# Design review: a minibinder against bacterial NADH dehydrogenase

Target, bacterial NADH dehydrogenase (possibly a single domain): MEQLVVEICAGTSCYLLGSQDLIDALETLPPDKRSKIDLRGITCLKACGHGPNVRIKGVVLSNMTPDRLLQAIEDNL

Starting binder: SNIFPDVIVKEIEEEVGLTKEEVEKILQLLIEGKIDADDAVEIFKKKNPELSTEDAEIKGKALEKLAKNLAN

Predicted structure:
């Protein structure tokens, strides 16, 4: 089964900036979409001042919100 | 699954130079309310004098936030 790897910065700076909200958004996806996602935590991406940060297909996405994350996932599924 | 404890502990291990066990002891003291973020910051700066005050504060506050979440 091919999965989209979504890496969420779970380091100290992004944690303070609210990266948990991004995890919570992923958990709202219906099971058929959620099963296509391989969620991973990563350490600071050196851009945590513009966080929370996510990496999808090697591209770092900054200033993420739940809505931006869900759209980025849809664009890459 | 909660990805934050492992990533946060590992970051502090690597950037401060504490062992995993030492970071987990600090976290437990924070959970129990025996120390606060400022206490953790002092421990971090003593271990790694090259650590900026800003970085130490971010790490201490993040670990304290994690402790409060785990205590609930």

All structures and outcomes here are computed predictions, not experimental measurements.

1. The predicted affinity of the F4M/I12V/A62V variant, set against the starting binder as template, comes out far behind. In the template, F4 on binder helix 1 lies against target A10, Y15, S19, Q20 and I23. Binder I12 meets target T12, and A62 on helix 4 meets target T12 and L16. The variant has no reliable pose. Losing the aromatic ring or crowding the alanine site could be responsible, but the replacements cannot be separated.

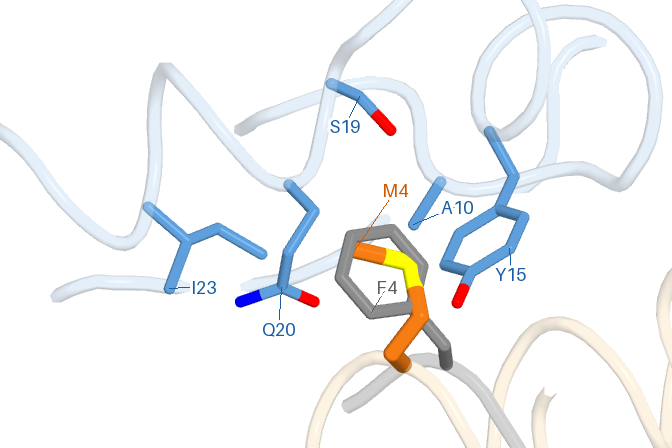
F4M, with the old side chain in gray, the new one in orange, and target A10, Y15, S19, Q20 and I23 in blue. Here and below, any dashes link polar atoms that lie close in one sampled model; only those that persist from model to model count as bonds in the text.

2. Predicted binding by the F4I/E11V/I58E variant trails that of the template by a wide margin. Binder E11 normally hydrogen-bonds to the backbone and side chain of target T12, while I58 rests on target T12, S13 and L16. Valine cannot make those bonds, and glutamate at 58 would bring charge beside a leucine. Either may explain why no convincing complex forms.

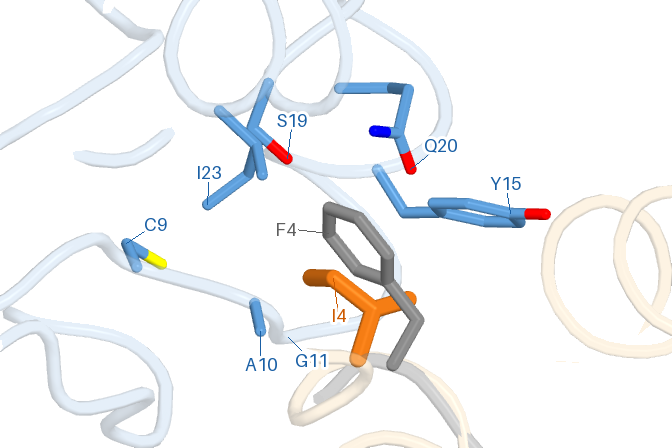
F4I, superposed on the template's pose, with target residues including A10, Y15 and I23.

3. I12Y — predicted call: far worse. The binder's isoleucine touches target T12, and this replacement alone leaves the docking uncertain. A large ring with a polar hydroxyl probably fits poorly here.

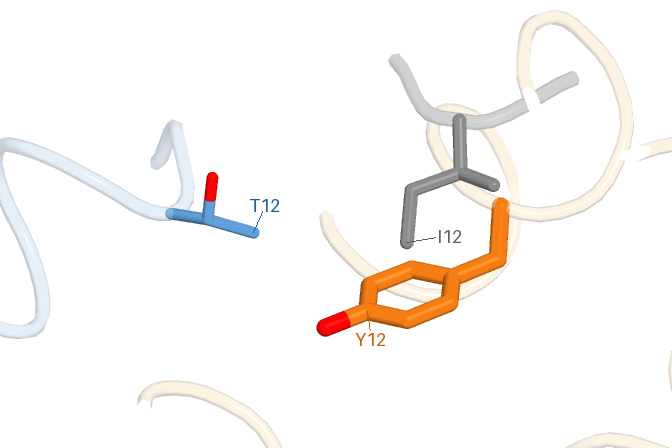
I12Y beside target T12.

4. The modelled affinity of the I58V/K61G/A62S variant comes out behind the template's. Binder V58 retains the isoleucine's partners, but G61 only grazes target L16, which the lysine lay against. Binder S62 gains a hydrogen bond to the backbone of target T12 and loses contact with L16. The new bond apparently does not repay the reduced cover of that leucine, and glycine may also loosen helix 4.

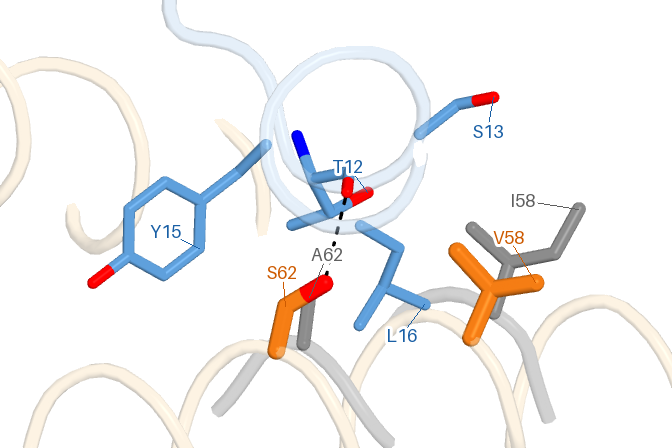
I58V and A62S with target T12, S13, Y15 and L16.

5. Computed binding by the V7H/A62D/L66W variant falls far short of the template's. Binder V7 sits on target loop residues A10, G41 and T43, A62 on target T12 and L16, and L66 on target Y15. Each nonpolar side chain becomes larger, and one gains a charge. Crowding or buried charge is plausible, though there is no dependable structure to inspect.

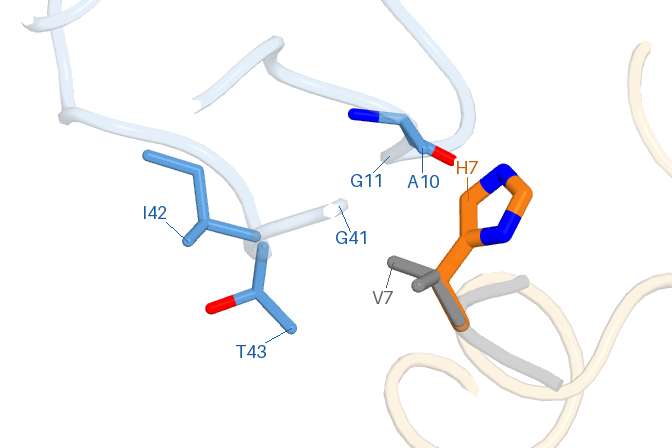
V7H, overlaid on the template's pose, with target A10, G11, G41, I42 and T43.

6. I12L — predicted call: better. Isoleucine touches target T12, whereas leucine makes no lasting contact with the target, so the contacts do not explain the gain. Leucine generally suits a helix better and may steady helix 1. This variant becomes the template.

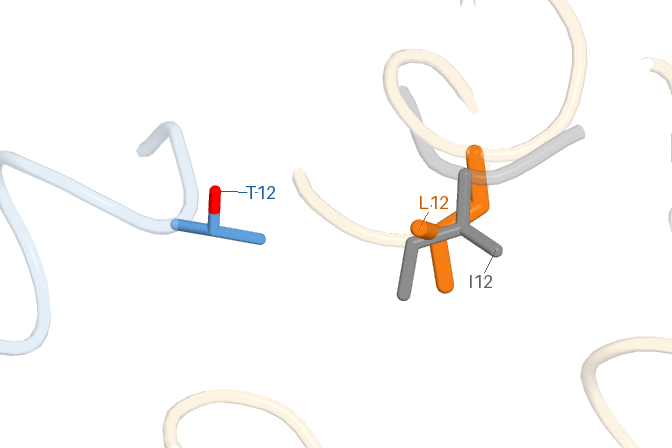
I12L with target T12.

7. The expected affinity of the E15N/K59D/N69D variant, set against the new template, comes out far behind. Binder E15 has no regular target partner, but K59 leans on target T12 and N69 hydrogen-bonds to target Y15. The variant cannot be placed with confidence. Aspartate lacks both lysine's long aliphatic stem and asparagine's hydrogen-bond donor, and either loss could matter.

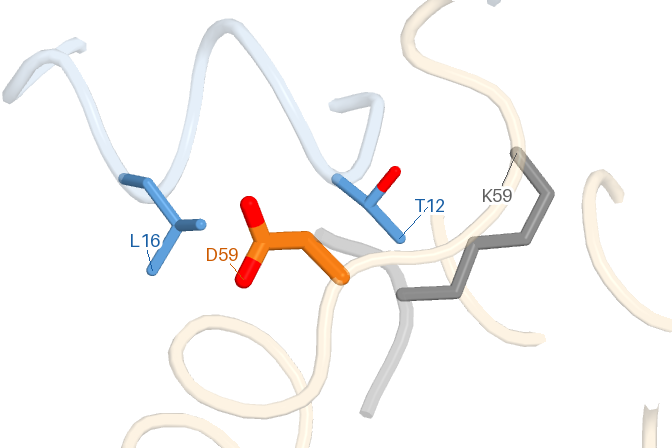
K59D, superposed on the template's pose, near target T12 and L16.

8. Predicted binding by the F4S/V7N/K65I variant lags far behind the template's. Polar side chains displace the nonpolar F4 and V7 that flank target A10. Binder K65, which lies along target Y15 and hydrogen-bonds to its backbone, gives way to a side chain with no donor. No clear binding mode remains, perhaps because both helices lose contacts at once.

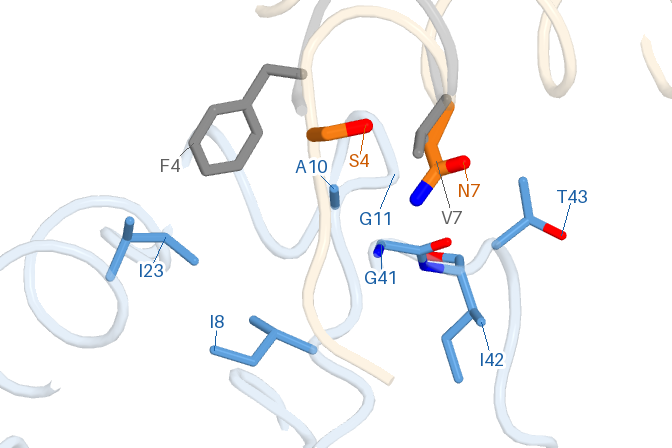
F4S and V7N, overlaid on the template's pose, with target residues including A10, I23, G41 and T43.

9. F4E/V7M/E11D — predicted call: far worse. Binder position 4 brings a charge toward target Y15 and I23, and position 7 grows longer against the target's loops. Aspartate keeps the charge of binder E11 but may be too short to reach target T12. With the pose unresolved, these explanations stay tentative.

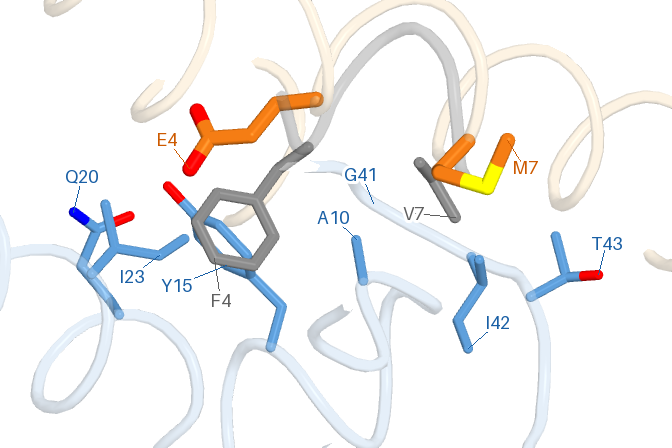
F4E and V7M with target residues including A10, Y15, I23, G41 and T43.

10. The computed affinity of the K10G/E14G/K65L variant comes out behind the template's. Binder position 10 loses its contact with target T43, while position 14 has no stable partner before or after. Binder L65 still touches target Y15 but gives up the hydrogen bond to its backbone. The cost could come from these losses or from the glycines making helix 1 more flexible.

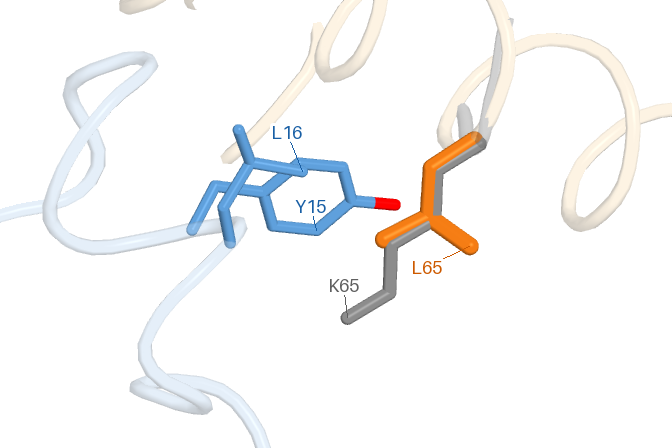
K65L with target Y15 and L16.

11. Modelled binding by the F4P/E15N/D55E variant surpasses that of the template. Proline keeps only target Y15 from the phenylalanine's broad patch, and neighboring binder I3 shifts from target A10 to L39. Binder positions 15 and 55 make no persistent target contact in either form. Proline is often tolerated at the start of a helix and may reseat this end, though no single replacement can take the credit. All three carry forward.

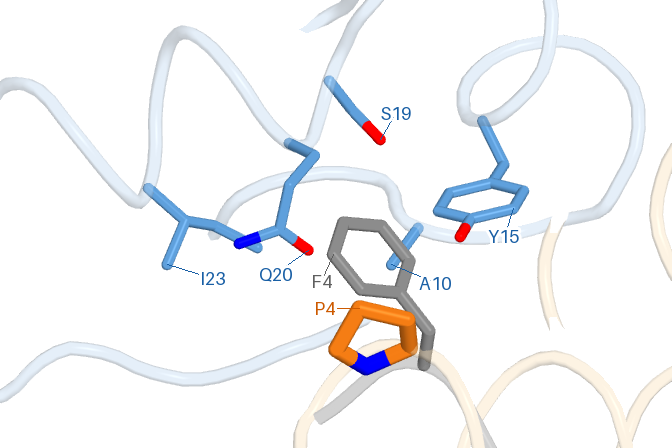
F4P with target A10, Y15, S19, Q20 and I23.

12. P5Y/K10E/A37K — predicted call: better. In the current template, binder K10 no longer holds a steady contact, whereas E10 settles against target T43. Binder P4 also picks up target A10. Position 5 and position 37, on helix 3, have no consistent target partner before or after. A closer fit along the target's loops may account for the gain, but indirect effects are also possible. All three replacements enter the template.

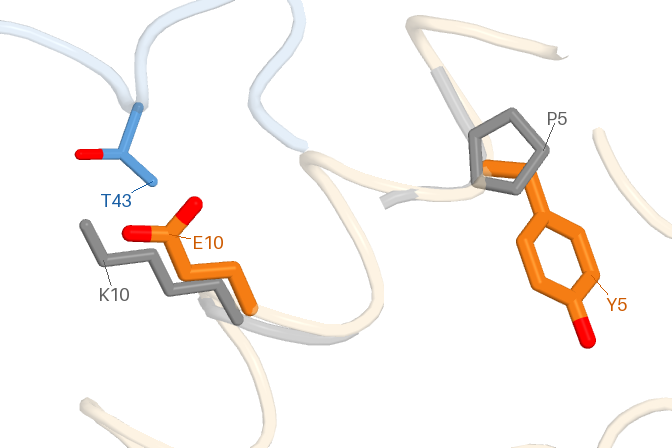
K10E and P5Y with target T43.

13. The predicted affinity of the V7A/E11A/A62V variant comes out far behind the updated template's. Binder V7 now nestles among target A10, G41, I42 and T43, and alanine would fill less of that space. E11A removes the group that hydrogen-bonds to target T12, while A62V adds bulk beside the same threonine. Together they leave no credible docking.

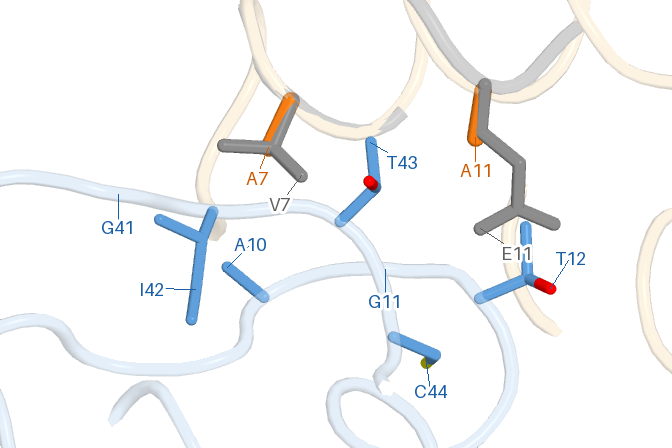
V7A and E11A, superposed on the template's pose, with target residues including A10, T12, G41 and T43.

14. Expected binding by the I8S/E11F/A62L variant trails the template's badly. Binder I8 spans target T12 and Y15, a nonpolar contact that serine is unlikely to match. Phenylalanine cannot reproduce the hydrogen bonds of binder E11, and leucine at 62 may crowd target T12 and L16. The variant's placement is uncertain, so the cause is too.

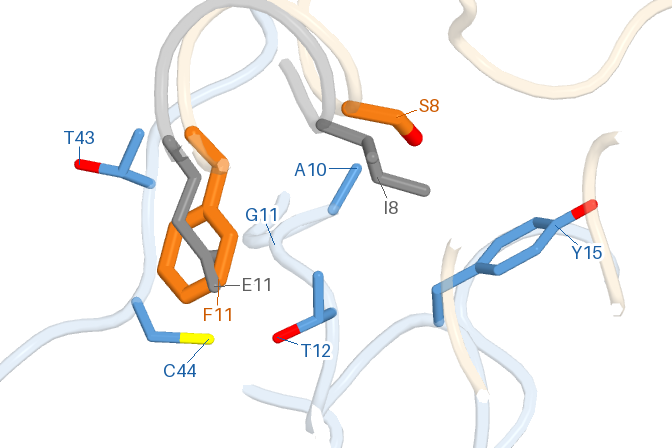
E11F and I8S, overlaid on the template's pose, with target residues including T12, Y15, T43 and C44.

15. I3L — predicted call: worse. Leucine preserves the isoleucine's contacts with target I23 and L39 and adds target R40 and G41. The wider footprint brings no benefit, and the contacts leave the decline unexplained.

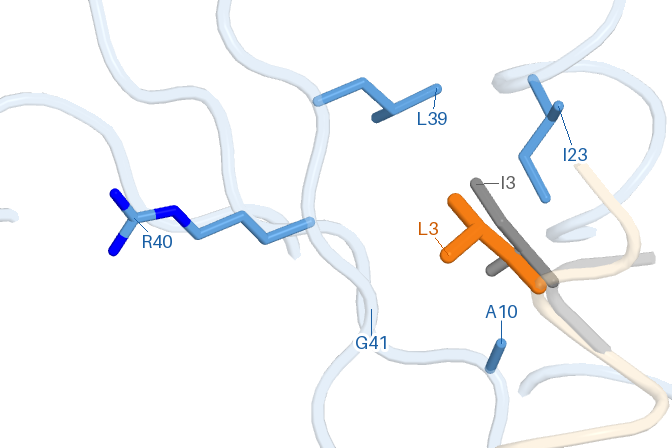
I3L with target A10, I23, L39, R40 and G41.

16. The modelled affinity of the V7W variant, set against the template, comes out far behind. Valine fits against target A10, G41, I42 and T43, and tryptophan alone is enough to leave no trustworthy pose. The indole is probably too large for this site.

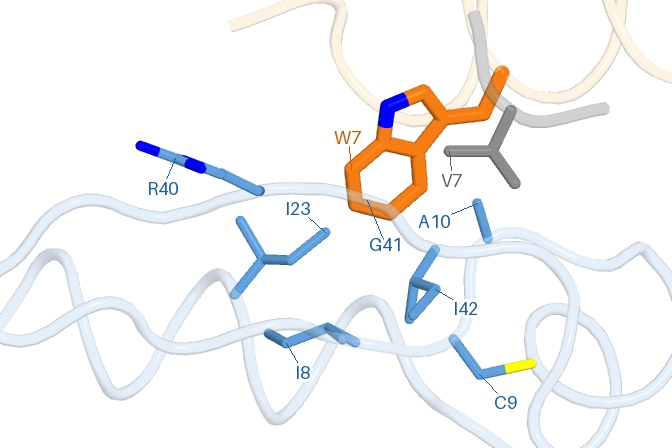
V7W with target residues including A10, I23, R40, G41 and I42.

The best design overall carries F4P/P5Y/K10E/I12L/E15N/A37K/D55E. It has a confidently modelled interface and is predicted to bind far better than the starting binder.

Final binder: SNIPYDVIVEELEENVGLTKEEVEKILQLLIEGKIDKDDAVEIFKKKNPELSTEEAEIKGKALEKLAKNLAN

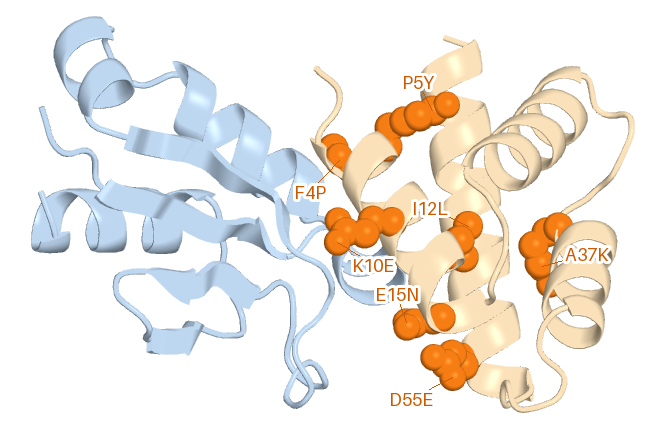
The whole final complex, with the target in pale blue, the binder in pale orange and side chains that differ from the start as orange spheres.

The predictions favor a binder whose helices 1 and 4 close around target T12, Y15 and L16. On helix 1, they favor isoleucine over leucine at 3, against target I23 and L39, along with a compact valine at 7, a nonpolar I8, and E11 hydrogen-bonded to target T12. Leucine is preferred at binder position 12 despite having no steady contact. Binder P4, against target A10, Y15 and I23, and binder E10, against target T43, both belong to favorable combinations.

On helix 4, the favored arrangement has a small A62, with I58, K59 and K61 covering the patch of target T12, S13 and L16. Binder K65, L66 and N69 hold target Y15 through packing and hydrogen bonds. The clearest things to avoid are tryptophan at binder position 7 and tyrosine at 12, each tested alone. The predictions also weigh against replacing E11, enlarging A62, losing the K65 hydrogen bond, or adding acids to the contact face of helix 4, although that evidence comes only from combined replacements.